Scientist: The target is the MGH1-like glycoside hydrolase domain-containing protein from a Candidatus Saccharibacteria bacterium, possibly just one domain of it.

Target sequence: MTHHLIKVPTVATLLPLYAGTIDKERAEKLVKLLENQHAFGPAYPAPSVPTNSFWFRPKLYWQGPTWVNINWLIIEGLKQYGFKKHAEALTESTLEMVKKSGCYEYFDPLTGEPAGAANFSWTAALVIDLLKSAKSSR

Starting minibinder, 68 residues: MTERERTLEATRELARAVIRKLRRHYDRRIAGLPGSDHRGARIDRETFAGMEKSLRELFQPTLDLVAQ

The predicted pose of the binder on its target:
Amino acid sequence: MTHHLIKVPTVATLLPLYAGTIDKERAEKLVKLLENQHAFGPAYPAPSVPTNSFWFRPKLYWQGPTWVNINWLIIEGLKQYGFKKHAEALTESTLEMVKKSGCYEYFDPLTGEPAGAANFSWTAALVIDLLKSAKSSR
Amino acid sequence: MTERERTLEATRELARAVIRKLRRHYDRRIAGLPGSDHRGARIDRETFAGMEKSLRELFQPTLDLVAQ
Repeated sequence: MTHHLIKVPTVATLLPLYAGTIDKERAEKLVKLLENQHAFGPAYPAPSVPTNSFWFRPKLYWQGPTWVNINWLIIEGLKQYGFKKHAEALTESTLEMVKKSGCYEYFDPLTGEPAGAANFSWTAALVIDLLKSAKSSR
Repeated sequence: MTERERTLEATRELARAVIRKLRRHYDRRIAGLPGSDHRGARIDRETFAGMEKSLRELFQPTLDLVAQ
């Protein structure tokens, strides 16, 4: 059990994009993981655990679901490194989940279906910020 | 340094860098800086606190394993 936790990457793998501590070459490698539907790029990215992982559970808290607060961090990181199209795509999929189902705590990365707590204030605040940023990008 | 120790140190460094930047982001959004575009949404203190909690939960399994 313990060794499996060490060997299973989580969505924290993408957070060097937000931190800004890596060079462009490493940032490009992380973007490729976000493009890969069998890793961090399913229909509603970014799953908290890669979709091809044995441990992936699409509605289980940090073990698969997509979290809007983590997506907000990834989107900021993508913008920081100049990956504008990827930032726009992730913003669009994030907003679609919320438009479809409401402001939930987290979402199934394969279907966009909600899970966790309903009427989640963190999601609402971050959605408003994303909507304002998307208008500015246009 | 062993691979385990390198992983732990890298994870700690990443967590610190992410949280430090998040706090700077929060401070700038709250401040409504002069000469900046004020039309951006304000992200409230509770939401930023929630993001820090989420980050700690996301990083904590790796930190716990190294402590064994």

Where is the site?

Colleague: The binder's two helices cover a largely hydrophobic surface including the target's Y18, W62, W72, L73 and W122, with D129 at one edge. All structures and binding outcomes here are computed, not measured. Each round modifies the template, the best design so far.

Scientist: Suppose we change R to E at position 29 and L to T at position 58. What happens to binding?

Colleague: It probably weakens greatly. In helix 1, position 29 loses its salt bridge to the target's D129. In helix 2, leucine packs against the target's V11, A12 and W62, while the smaller, polar threonine keeps only A12. The pose shifts, and either change could be responsible.

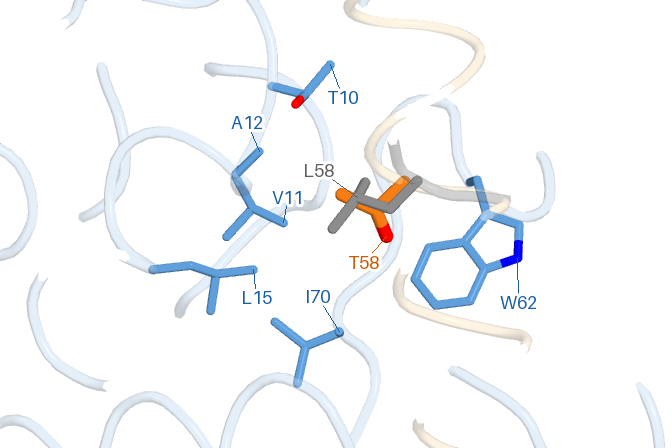
L to T at position 58 near the target's V11, A12 and W62, with the old side chain gray, the new orange and target residues blue. Here and below, any dashes link polar atoms that lie close in one sampled model; the text counts only contacts that most of the models share.

Scientist: Is T to P at position 47 an improvement?

Colleague: No, a predicted regression. Threonine rests on the target's W122, A125 and L126, proline only on A125. Lacking a backbone NH, proline may also disturb helix 2.

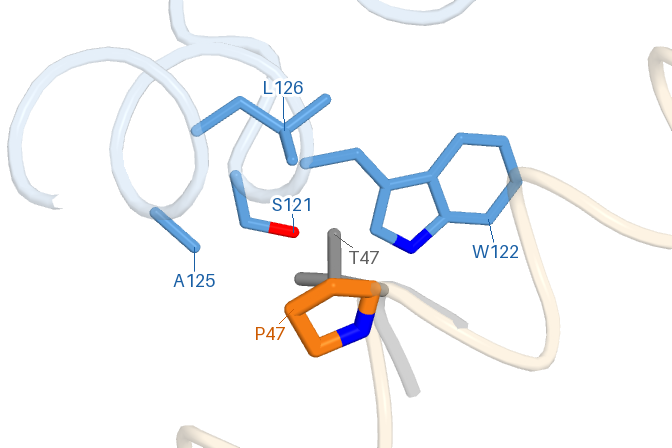
T to P at position 47 beside the target's W122, A125 and L126.

Scientist: Would K to R at position 53 improve our hit?

Colleague: It's predicted to be a lateral move, so the template stays. This helix 2 lysine grazes the target's Y61, whereas arginine lies against W122, apparently without net benefit.

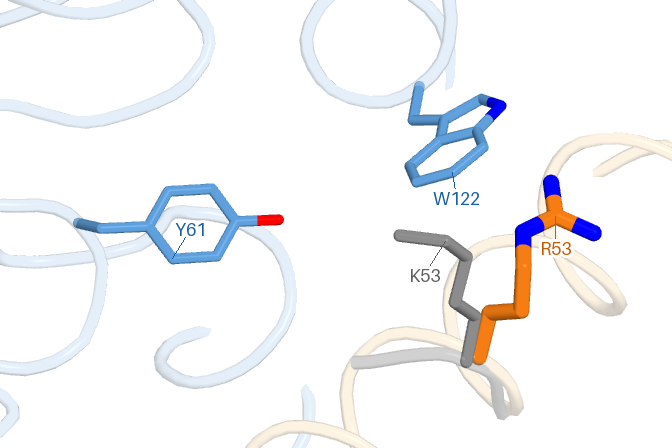
K to R at position 53 with the target's Y61 and W122.

Scientist: How does V to K at position 18 compare with the template?

Colleague: It probably underperforms badly. The helix 1 valine packs against the target's Y18, and lysine leaves the binder without a reliable placement. A long, charged side chain presumably fits this nonpolar contact poorly.

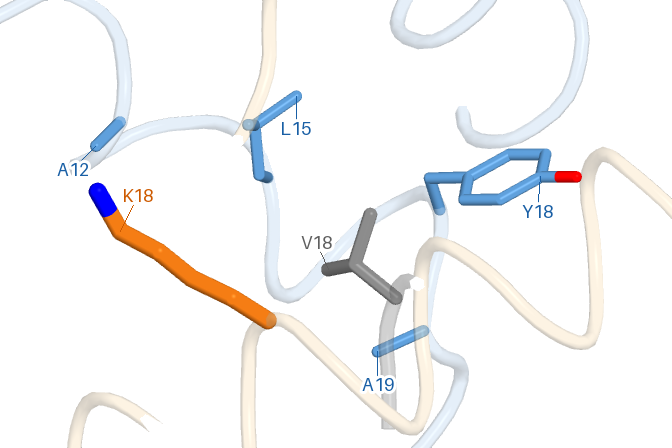
V to K at position 18, overlaid on the template's pose, near the target's L15, Y18 and A19.

Scientist: Suppose we introduce D to F at position 44?

Colleague: Binding likely improves, and this becomes the template. Neither residue at this helix 2 position holds a target contact, and the binder's L22 and H25 lose hydrogen bonds to the target's Y18. The contacts don't explain the gain.

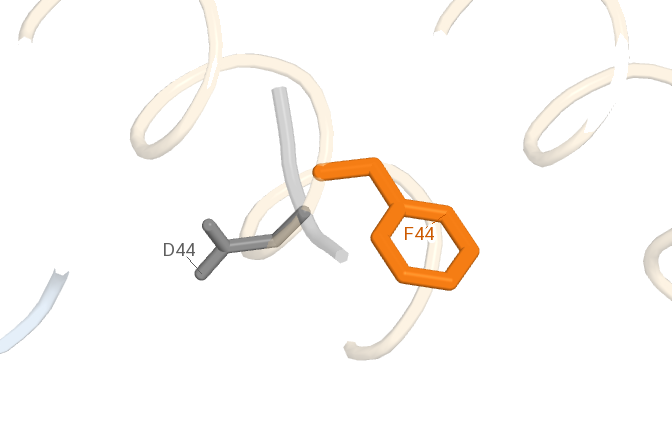
D to F at position 44, with no target residue close enough to draw.

Scientist: Does A to E at position 10 improve on that?

Colleague: No, predicted binding declines. Neither side chain steadily touches the target. Alanine may support helix 1 better, but the contacts offer no explanation.

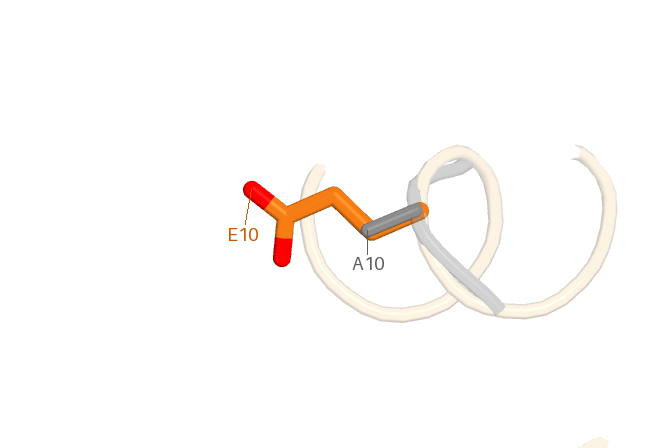
A to E at position 10, with no target residue near enough to show.

Scientist: Would we gain from E to F at position 46 with T to L at position 62?

Colleague: No, that's a large predicted setback. Both sit in helix 2. Phenylalanine packs on the target's W122, which glutamate only brushes, while leucine loses threonine's faint contact with the target's T10. The added packing isn't enough, and neither change can be singled out.

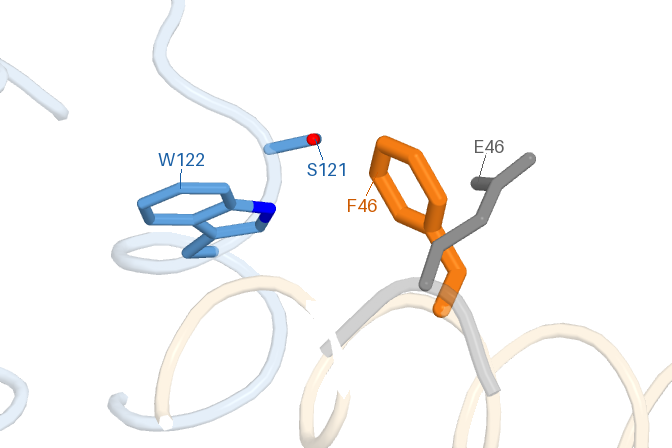
E to F at position 46 near the target's S121 and W122.

Scientist: Evaluate L to E at position 55 with V to I at position 66.

Colleague: The pair probably falls far below the template. No dependable pose emerges. In helix 2, L55 packs against the target's L73, while V66 has no stable contact. Burying a charge against leucine is the likelier problem, though the changes aren't separated.

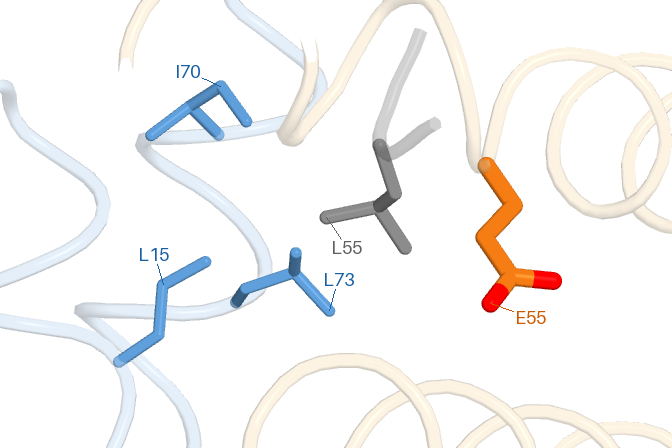
L to E at position 55 near the target's L15, I70 and L73.

Scientist: What happens with R to T at position 29 alone?

Colleague: Binding probably weakens sharply. Short, neutral threonine gives up arginine's salt bridge to the target's D129. Together with the glutamate variant, this suggests a preference for positive charge here.

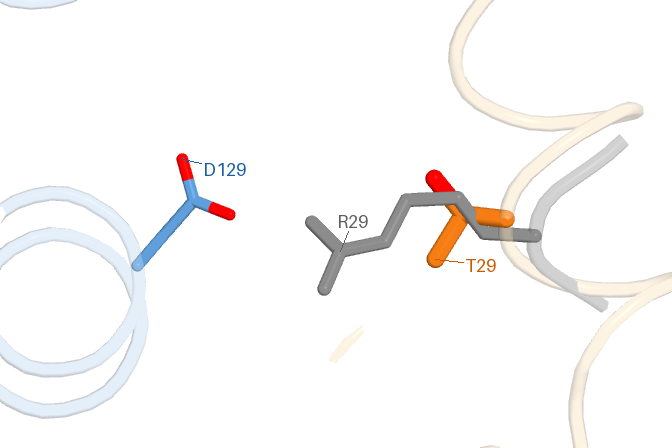
R to T at position 29 with the target's D129.

Scientist: Is H to Q at position 25 an improvement?

Colleague: No, it's a regression in the predictions. This helix 1 histidine packs on the target's W72. Glutamine keeps that and adds hydrogen bonds to the target's Y18 and E76, so the contacts don't account for the decline.

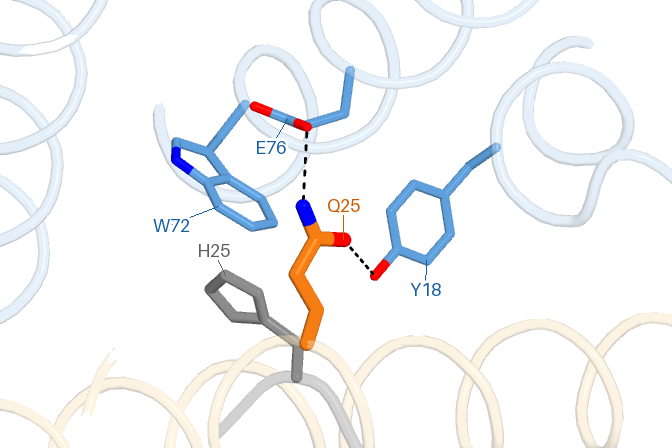
H to Q at position 25 among the target's Y18, W72 and E76.

Scientist: Would S to V at position 54 give us a better hit?

Colleague: No, predicted binding is about level, so serine stays. From helix 2, it touches the target's W62 and hydrogen-bonds to N69. Valine trades that bond for wider packing that includes W67 and W122, while the binder's E57 loses its Y61 packing and W62 hydrogen bond. Gains and losses may cancel.

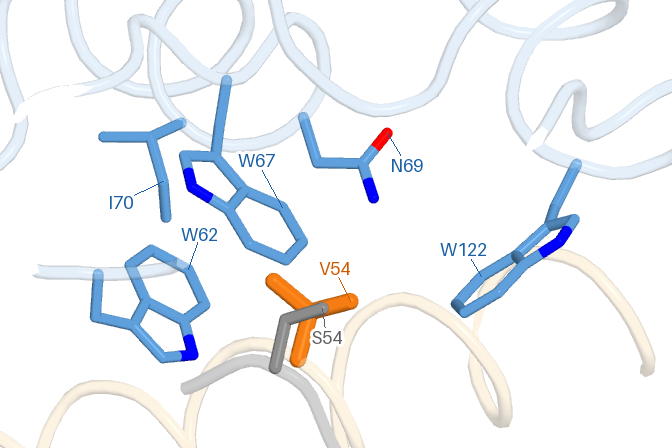
S to V at position 54 among the target's W62, W67, N69 and W122.

Scientist: How does S to F at position 54 compare?

Colleague: It probably does far worse than the template. Phenylalanine packs on the target's W62, W67 and I70 but loses N69. The binder's E57 suffers the same losses as with valine, so the difference may be the ring's bulk in a tight space.

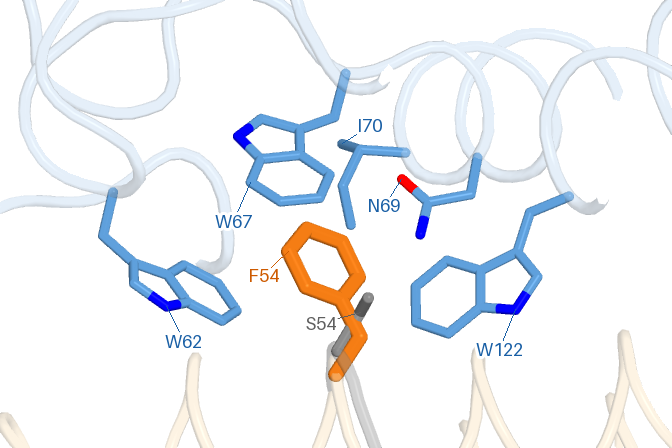
S to F at position 54 among the target's W62, W67, N69 and I70.

Scientist: Suppose we combine A to W at position 17 with R to K at position 29?

Colleague: Binding likely improves, and both carry forward. In helix 1, alanine scarcely reaches the target's A19, while the larger tryptophan packs on T21. Lysine only skims the target's D129 but remains positive. A firm salt bridge thus seems dispensable in this combination, though neither change earns the credit alone.

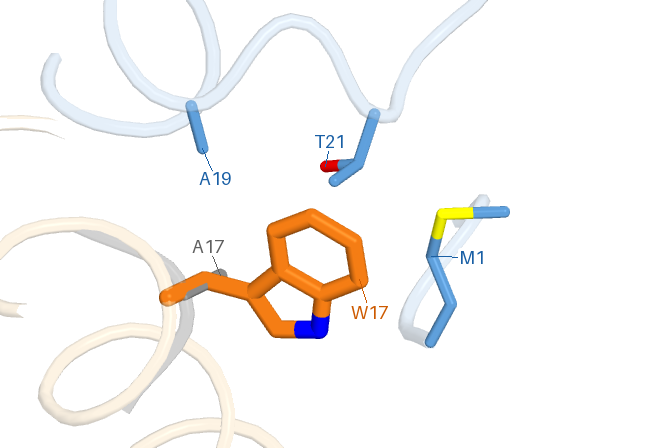
A to W at position 17 near the target's M1, A19 and T21.

Scientist: Does P to F at position 61 improve binding?

Colleague: Yes, a predicted improvement, and it joins the template. Proline makes no lasting target contact, whereas phenylalanine packs against the target's T10, W62 and Q63. The added packing may help, as may removing proline from helix 2.

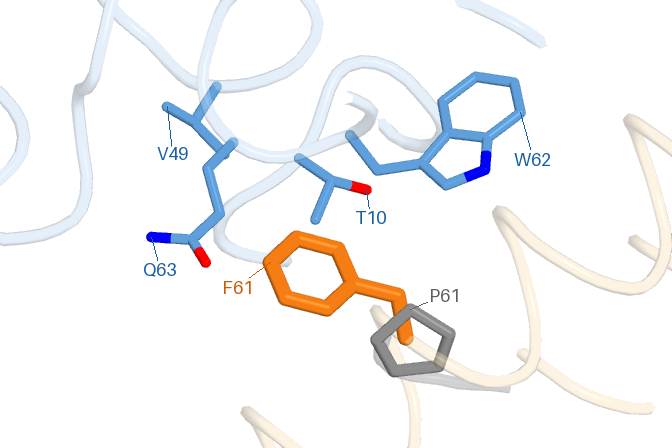
P to F at position 61 beside the target's T10, W62 and Q63.

Scientist: Would F to L at position 61 take us further?

Colleague: No, it's modelled as a sideways step, so phenylalanine stays. Leucine retains only the target's W62. Perhaps that contact, or simply avoiding proline, matters more than the aromatic ring.

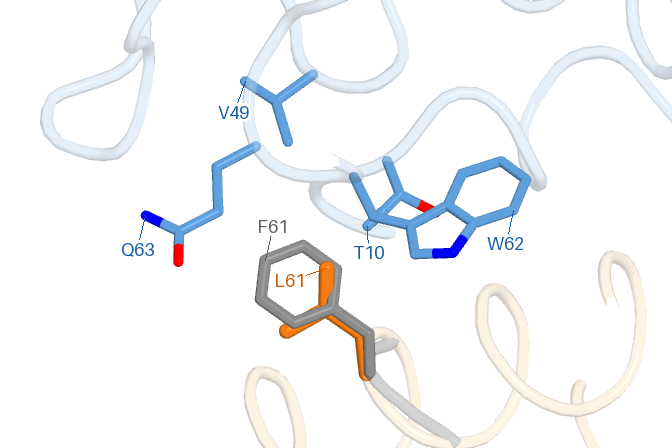
F to L at position 61 beside the target's T10, W62 and Q63.

Scientist: Evaluate E to D at position 13.

Colleague: It probably matches the template, which stays. This helix 1 glutamate lightly brushes the target's M1 and T2, and aspartate packs on M1. The position seems to tolerate either acid.

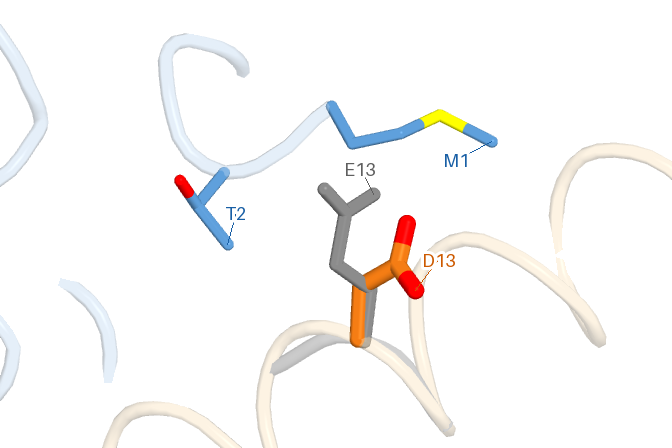
E to D at position 13 near the target's M1 and T2.

Scientist: Which design comes out best?

Colleague: The one with A to W at position 17, R to K at 29, D to F at 44 and P to F at 61. Its interface is confidently modelled, and its predicted binding is far better than the starting design's.

Final sequence: MTERERTLEATRELARWVIRKLRRHYDRKIAGLPGSDHRGARIFRETFAGMEKSLRELFQFTLDLVAQ

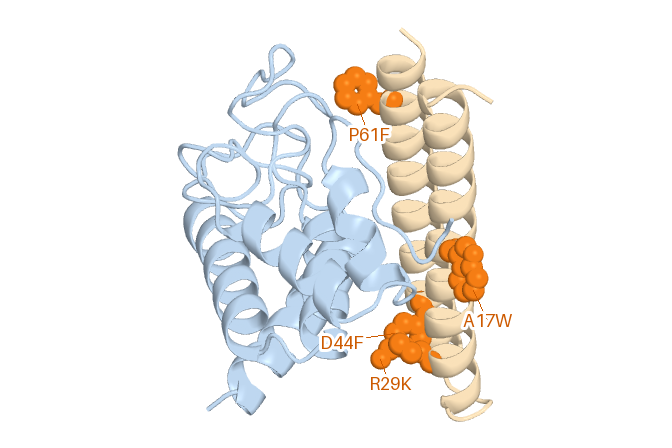
The final complex, with the target pale blue, the binder pale orange and side chains that differ from the start as orange spheres.

Scientist: So what does this target want from a binder?

Colleague: The predictions favor a nonpolar face across both helices. The binder's V18 meets the target's Y18, M51 meets W72 and L73, L55 meets L73, and L58 meets V11, W62 and I70. At the target's W62, they favor phenylalanine or leucine at binder position 61 and something small at 54. Among polar residues, they favor threonine at 47, histidine over glutamine at 25, and a positive side chain at 29, near the target's D129. Hydrogen bonds from the binder's K21 and E57 persist from start to finish, though neither residue is tested directly.

Tryptophan at 17 is supported only alongside lysine at 29, and the benefit of phenylalanine at 44 is unexplained. The predictions argue against lysine at 18, probably charge at 55, proline at 47 or 61, a bulky ring at 54 and glutamate at 10. Extra contacts alone don't assure better predicted binding.